# Designing a nanobody against GDP-mannose pyrophosphatase

A binder for this site on an Arcobacteraceae GDP-mannose pyrophosphatase faces a mixed chemical problem. Hydrophobic side chains lie among acidic and basic ones, so it must cover nonpolar surface without stranding charges away from water or a partner. All structures and binding effects here are model predictions, not experimental findings.

Target sequence: MLKIVYENNWFSVAKEENWHYLIEKNSNNGAVVLILEENKNFILIKNYRKAIDKITIELPRGYGEINENSLEAAIREAYEETGYKINKTNIYKLGSINPNSAILSSTIDIFFAKVSAKDRIKKSDSEVIEIVKIDKNDINQFVINGVIKDSFTLSALYLYNLKYRN

Starting nanobody: QVQLQESGGGLVQAGGSLRLSCAASGSIFSNNTMGWYRQAPGKEREFVATILSPLGTVYADSVKGRFTISRDNAKNTVYLQMNSLKPEDTAVYYCAVNLRTDLLSLREYDYWGQGTQVTVSS

Folding the sequences together gives this model.
């Protein structure tokens, strides 16, 4: 009944009757992290996404490495993508999501982290992902107007608002 | 140092149109955020529209569908096309620029113009 119809180093495409879905490789302990600097600005990244051929404004995220839980993945991905070192005492789980349950098998944990400006370690690489700071009081307008469309980011902002903004 | 000069304001009847221009001089890059704000007598300055090249545009709910912000990078000029004007659109309109390319904000701008008056009569 289940049939693998395509496979590469990153995922398999499964077919089961009329359904097609992806089985992602090494897709455990995925994390998205919403970072708030100085209780003022959320820290996002500008990322080019080939599939939609656009630059997006999105949160740092990724899957856990071997022997890495989602909290550790969140801290590592935040550092790799933004340069912020997050202290374990300042990061909190907000919840979990299924990014696209129609075709993706992964569950992603969503975290919120508090940092100071001093927590950023500057990277000197010309291919460094550009960060962008967004005032926490303005971010809803960027969502409403479609500047921010990334589903992981919207989900994290919603869960954050439920817990902290009422 | 950046200087912003608005033009195109004036008196117009309700239902009419105006096009505001904001010419920037000094060091401005195509990815610097520019926007339009307005202040009616006795009220706080309020957001109207912002252009975030290349990310898109943001409009206040009260002007969405009636106003269009655009930018000509060759001329360092941002425009506000205002259609279907209403008496409540009467205000001084200000242009603003944010020189930080790593900050998206609807309130933190580094330079502001002197303003241009728009008056919409009934």
């Amino acid at each position: 009944m289940l049939k693998i119809v395509y496979e590469n180093n990153w995922f398999s495409v499964a077919k089961e009757e009329n359904w097609h879905y992806l089985i992602e490789k090494n897709s455990n302990n995925g994390a998205v992290v919403l970072i708030l600097e100085e209780n003022k600005n959320f820290i996002l990244i500008k990322n080019y996404r080939k599939a939609i051929d656009k630059i997006t404004i999105e949160l740092p995220r990724g899957y856990g490495e071997i022997n890495e839980n989602s909290l550790e993945a969140a801290i590592r991905e935040a550092y790799e993508e933004t340069g912020y070192k997050i202290n374990k005492t300042n990061i909190y789980k907000l919840g979990s999501i299924n990014p696209n349950s129609a075709i993706l098998s992964s569950t992603i944990d969503i975290f919120f982290a508090k940092v100071s400006a001093k927590d950023r370690i500057k990277k000197s690489d010309s291919e460094v992902i550009e960060i962008v700071k967004i005032d926490k009081n303005d971010i809803n307008q960027f969502v409403i107007n479609g500047v921010i469309k990334d589903s992981f980011t919207l989900s994290a902002l919603y869960l954050y608002n439920l817990k902290y903004r009422n | 140092q950046v200087q912003l000069q608005e033009s195109g304001g004036g008196l117009v009847q309700a239902g009419g149109s105006l096009r505001l221009s904001c010419a920037a001089s000094g060091s401005i890059f195509s990815n610097n955020t520019m926007g339009w704000y307005r202040q009616a007598p006795g009220k706080e300055r309020e957001f109207v529209a912002t252009i975030l090249s290349p990310l898109g545009t943001v409009y206040a709910d009260s002007v969405k569908g009636r106003f269009t912000i655009s930018r000509d990078n060759a001329k360092n000029t941002v425009y506000l096309q205002m259609n279907s004007l209403k008496p409540e659109d009467t205000a001084v309109y200000y242009c603003a620029v944010n020189l930080r390319t790593d900050l998206l904000s609807l309130r933190e701008y580094d330079y502001w113009g002197q303003g241009t008056q728009v008056t919409v009569s009934s």

Numbering runs sequentially along each chain, without an antibody numbering scheme. Substitutions are always in the nanobody, and each design is compared with the parent sequence, the best one so far.

Design 1. Together, N31I, L52F and D102E enhance predicted affinity for the target. In CDR3, E102 keeps the backbone hydrogen bond to target K133 and adds a salt bridge to target R120 and packing against I131, plausibly because glutamate reaches one carbon farther. F52 in CDR2 still contacts target F142 but loses V147, while position 31 in CDR1 has no lasting contact. Although binder T101 loses its hydrogen bond to target K46, this becomes the parent sequence.

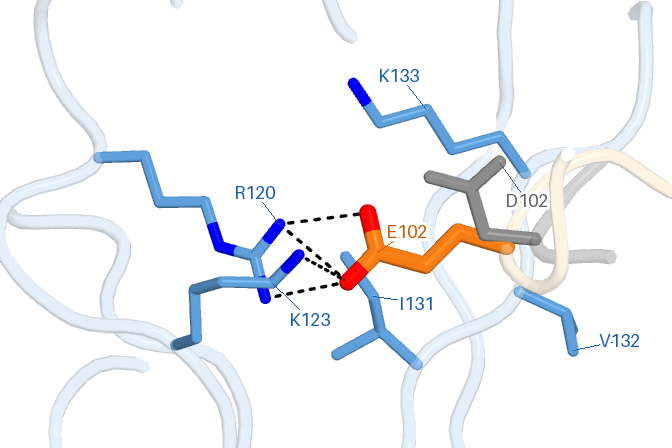
D102E near target R120, I131 and K133, with the old side chain gray, the new one orange and target residues blue. These views use one predicted model apiece and draw its polar contacts as dashes; the text counts only contacts that most of the models share.

Design 2. Our model suggests that T33S, G56I and Y109A enhance recognition of the target. In CDR2, glycine only grazes target V147, whereas I56 packs against it, a likely benefit since positions 33 and 109 make no persistent contact. Binder R107 also gains contacts with target D135 and N137, while binder L55 leaves target I57. All three substitutions are carried forward.

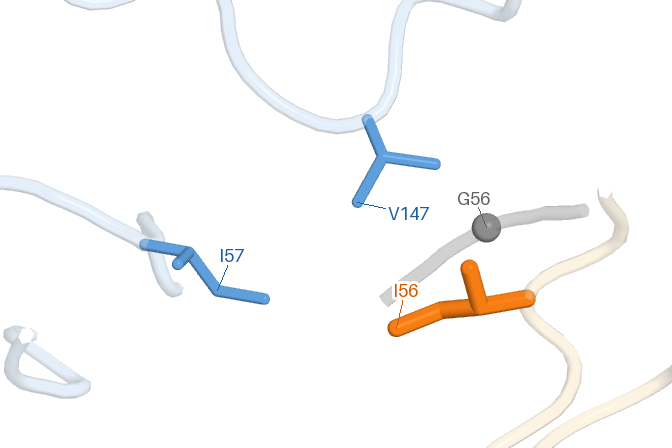
G56I with target I57 and V147.

Design 3. Basically, I31N, V58I and E102D push predicted binding downward. D102 keeps its backbone bond but loses target R120 and I131, supporting the argument about reach. I58 trades target Q141 for V147, position 31 remains out of contact, and binder R100 now lies near the like charge of target K133. Several changes could contribute, and the parent sequence stays.

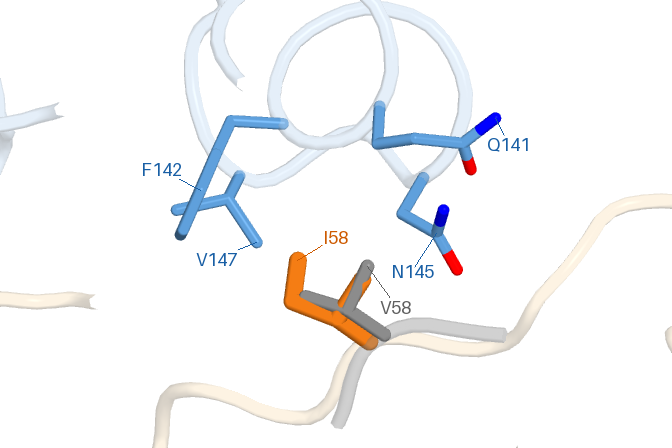
V58I with target Q141, F142, N145 and V147.

Design 4. For F52I, Y59E and R107G, the computed effect is strongly unfavorable for binding. The model cannot place this nanobody reliably, so only the old contacts can guide us. In the parent sequence, F52 lies against target F142, the Y59 backbone bonds to target N145, and R107 forms salt bridges with target D135 and D138. Removing that positive charge is a plausible cause.

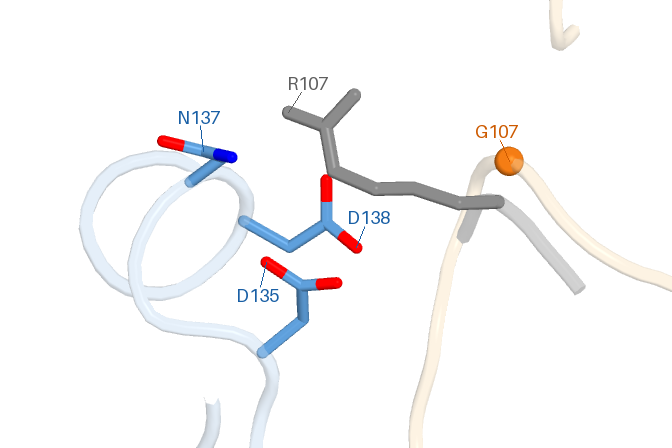
R107G with target D135, N137 and D138.

Design 5. In our computational screen, I56M, Y59D and L104N are predicted to weaken binding greatly. M56 and D59 preserve their predecessors' contacts. N104 keeps its backbone bond to target K133 and contact with F142, but loses V132 and I134, suggesting that a polar amide suits this hydrophobic patch poorly. Binder L103 and R107 also lose some packing, and binder K64 switches its hydrogen bond from target I144 to N145.

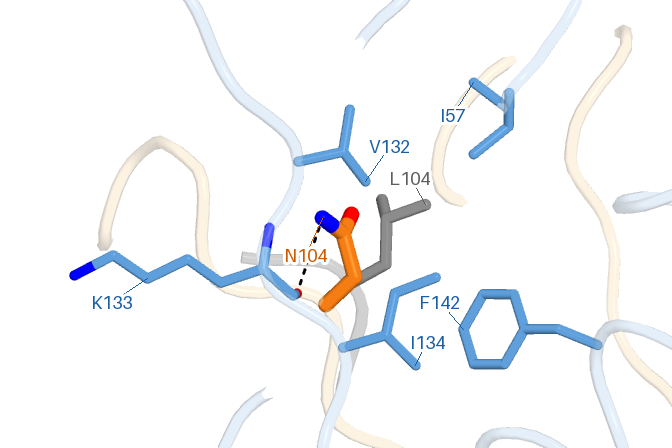
L104N with target V132, K133, I134 and F142.

Design 6. By the model's reckoning, the I56L, Y59N and R107I variant is a much weaker binder than the parent sequence. No dependable docking emerges. Isoleucine offers bulk but cannot replace arginine's salt bridges to target D135 and D138, which may matter more than the changes beside target V147 and N145.

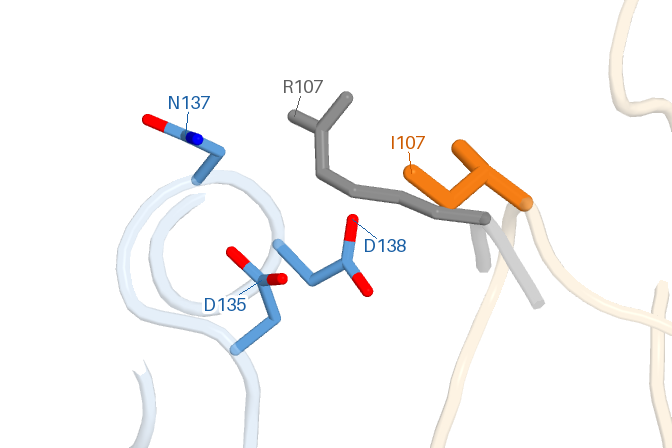
R107I with target D135, N137 and D138.

Design 7. The V58N, L106Y and R107N substitutions sharply reduce predicted affinity, and the binding geometry is uncertain. In the parent sequence, V58 and L106 both rest against target Q141 and F142. Making one polar and enlarging the other could disturb that packing, while neutral N107 cannot balance the target's aspartates.

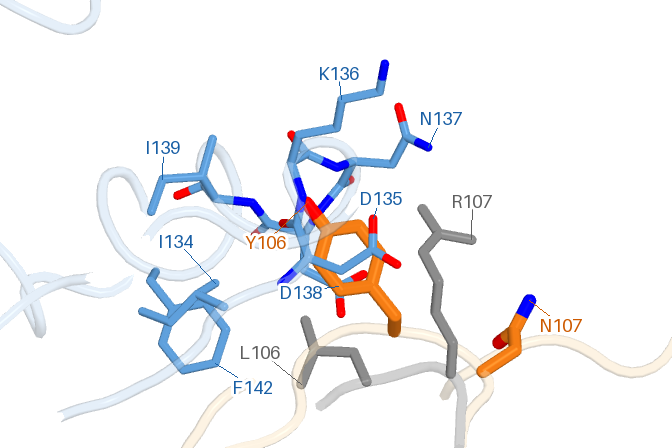
L106Y and R107N, laid onto the parent sequence's pose, with target D135, N137, D138 and F142.

Design 8. Our model suggests that I56L and Y59E hinder recognition. L56 still meets target V147 and E59 keeps the backbone bond to target N145. Only binder V58's packing on target Q141 disappears, so the contacts explain little. This milder decline does suggest that neither substitution alone accounts for the large losses in designs 4 and 6.

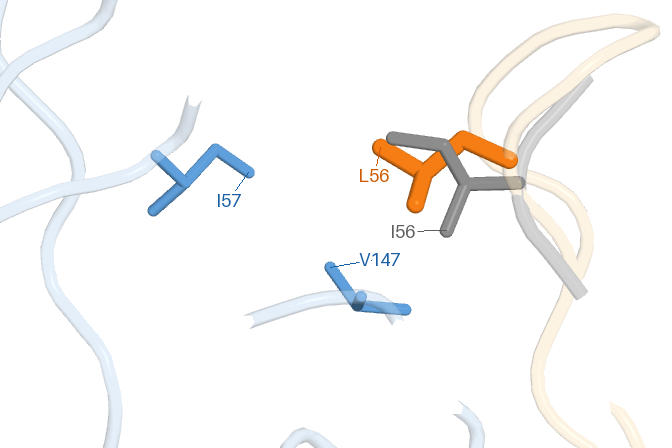
I56L with target I57 and V147.

Design 9. L104E and L106Y push predicted binding far downward, leaving no trustworthy arrangement of the complex. Both original leucines contact target F142. Glutamate would bring a charge into the patch formed with target V132 and I134, where shedding water is costly, and tyrosine may crowd target D138 and Q141.

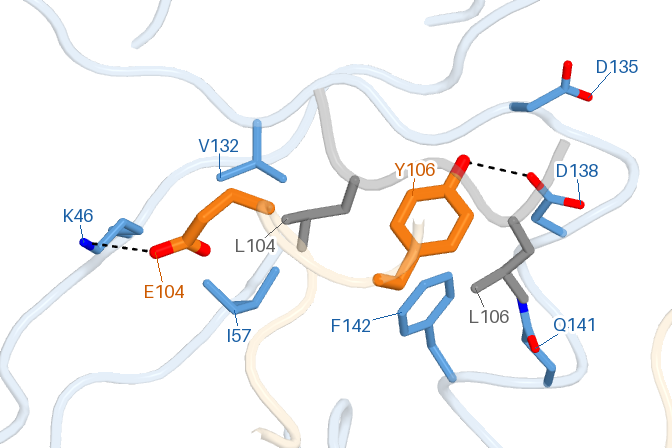
L104E and L106Y with target V132, D138, Q141 and F142.

Design 10. For F52Y, I56V and L103Y, the modelled effect is highly unfavorable. The new residues retain their respective target partners, F142, V147 and K133, so those contacts do not explain the drop. Elsewhere, binder L104 and S105 gain hydrogen bonds, but the salt bridge from binder E102 to target R120 disappears, along with contacts from binder V58 and K64. Extra hydrogen bonds evidently need not mean a better design.

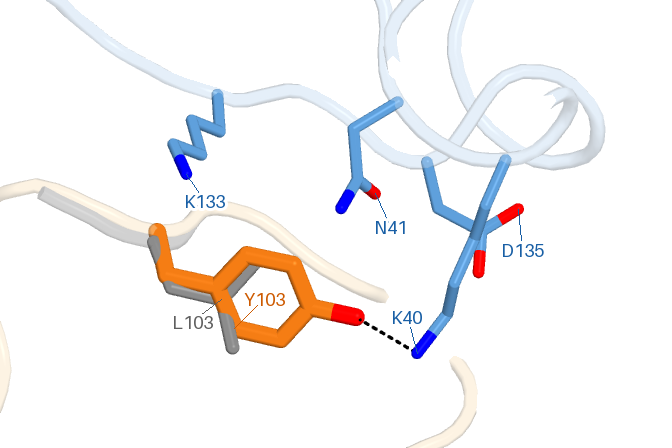
L103Y with target K40, N41, K133 and D135.

Design 11. Our screen predicts that Y59L, E102M and L104V weaken binding substantially. All three keep their backbone hydrogen bonds. M102 still packs against target I131 but has no charge for R120, and the shorter V104 contacts target V132 and F142 but misses I134. Hydrophobicity alone seems insufficient at these two positions.

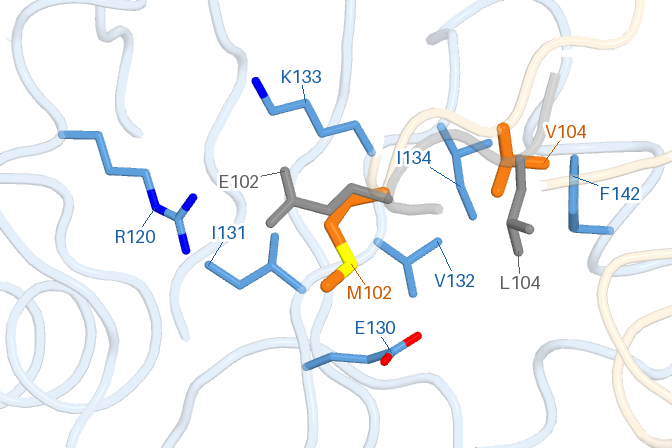
L104V and E102M with target R120, I131, V132, I134 and F142.

Design 12. The F52L, I56G and E102D variant is computed to be a weaker binder than the parent sequence. These reversions restore starting contacts, including binder L52 with target V147, L55 with I57 and T101 with K46. However, G56 loses target V147 and D102 loses target R120 and I131. The result supports keeping the three earlier substitutions as a group.

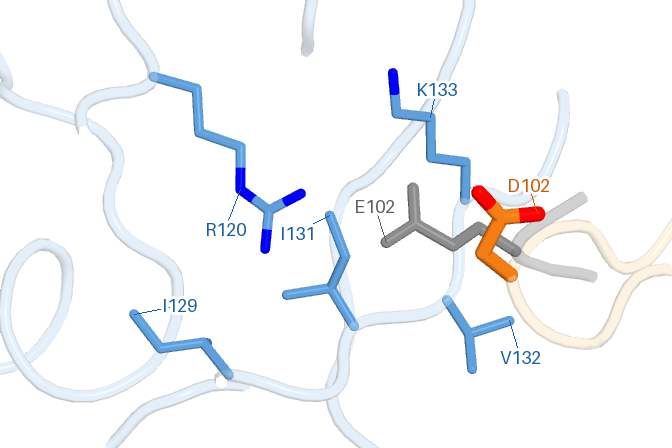
E102D with target R120, I131 and K133.

Design 13. Combining S53N, L103I and L104G greatly reduces predicted affinity. Position 53 only brushes target K46 either way, and I103 largely withdraws from target K133. G104 keeps the backbone bond to K133 but has no side chain for target V132, I134 and F142. That empty space is probably the main cost.

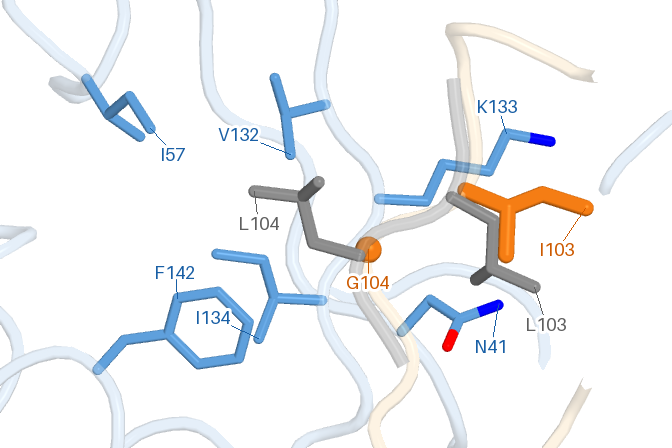
L104G and L103I with target V132, K133, I134 and F142.

Design 14. The model suggests that I56W, E102D and S105K severely hinder recognition, and it settles on no reliable placement. Earlier E102D designs decline less, which casts suspicion on the other substitutions. Tryptophan may be too bulky beside target V147, and lysine may not fit where serine skims target D138, despite the complementary charge.

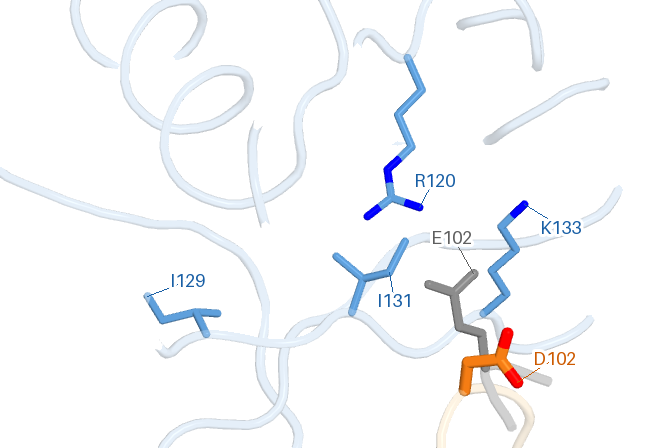
E102D with target R120, I131 and K133.

Design 15. Basically, L55F and T101R push predicted binding upward. Neither original residue holds a steady target contact in the parent sequence, and F55 makes none either. R101 in CDR3 forms a new salt bridge with target E130, the likeliest source of the gain, though it is not tested alone. Both substitutions are kept.

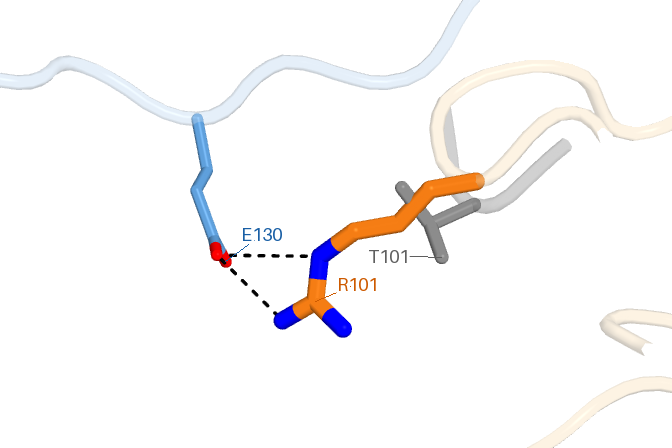
T101R with target E130.

Design 15 is the best overall, with a confidently modelled interface and much better predicted binding than the starting nanobody. It carries N31I, T33S, L52F, L55F, G56I, T101R, D102E and Y109A.

Final nanobody: QVQLQESGGGLVQAGGSLRLSCAASGSIFSINSMGWYRQAPGKEREFVATIFSPFITVYADSVKGRFTISRDNAKNTVYLQMNSLKPEDTAVYYCAVNLRRELLSLREADYWGQGTQVTVSS

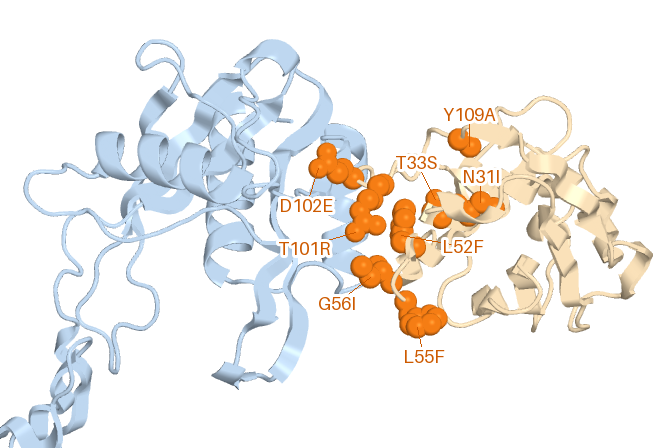
The final complex, with the target pale blue, the nanobody pale orange and side chains that differ from the start as orange spheres.

The predictions favor a hydrophobic center flanked by matched charges. Binder L104 covers target V132, I134 and F142, while binder F52, V58 and L106 gather around F142 and I56 meets target V147. Around them, the binder is best served by arginine at 107 for target D135 and D138, glutamate at 102 for R120, and arginine at 101 for E130. Binder E108 pairs with target K40, and the backbones of binder 102 and 104 bond to target K133.

The predictions argue against smaller or polar residues at 104, tyrosine at 106, losing the positive charge at 107, and shortening or neutralizing 102. Designs replacing Y59 also fare worse, although its only identified contact uses the backbone. Because every design changes several residues, these preferences are inferences from recurring patterns.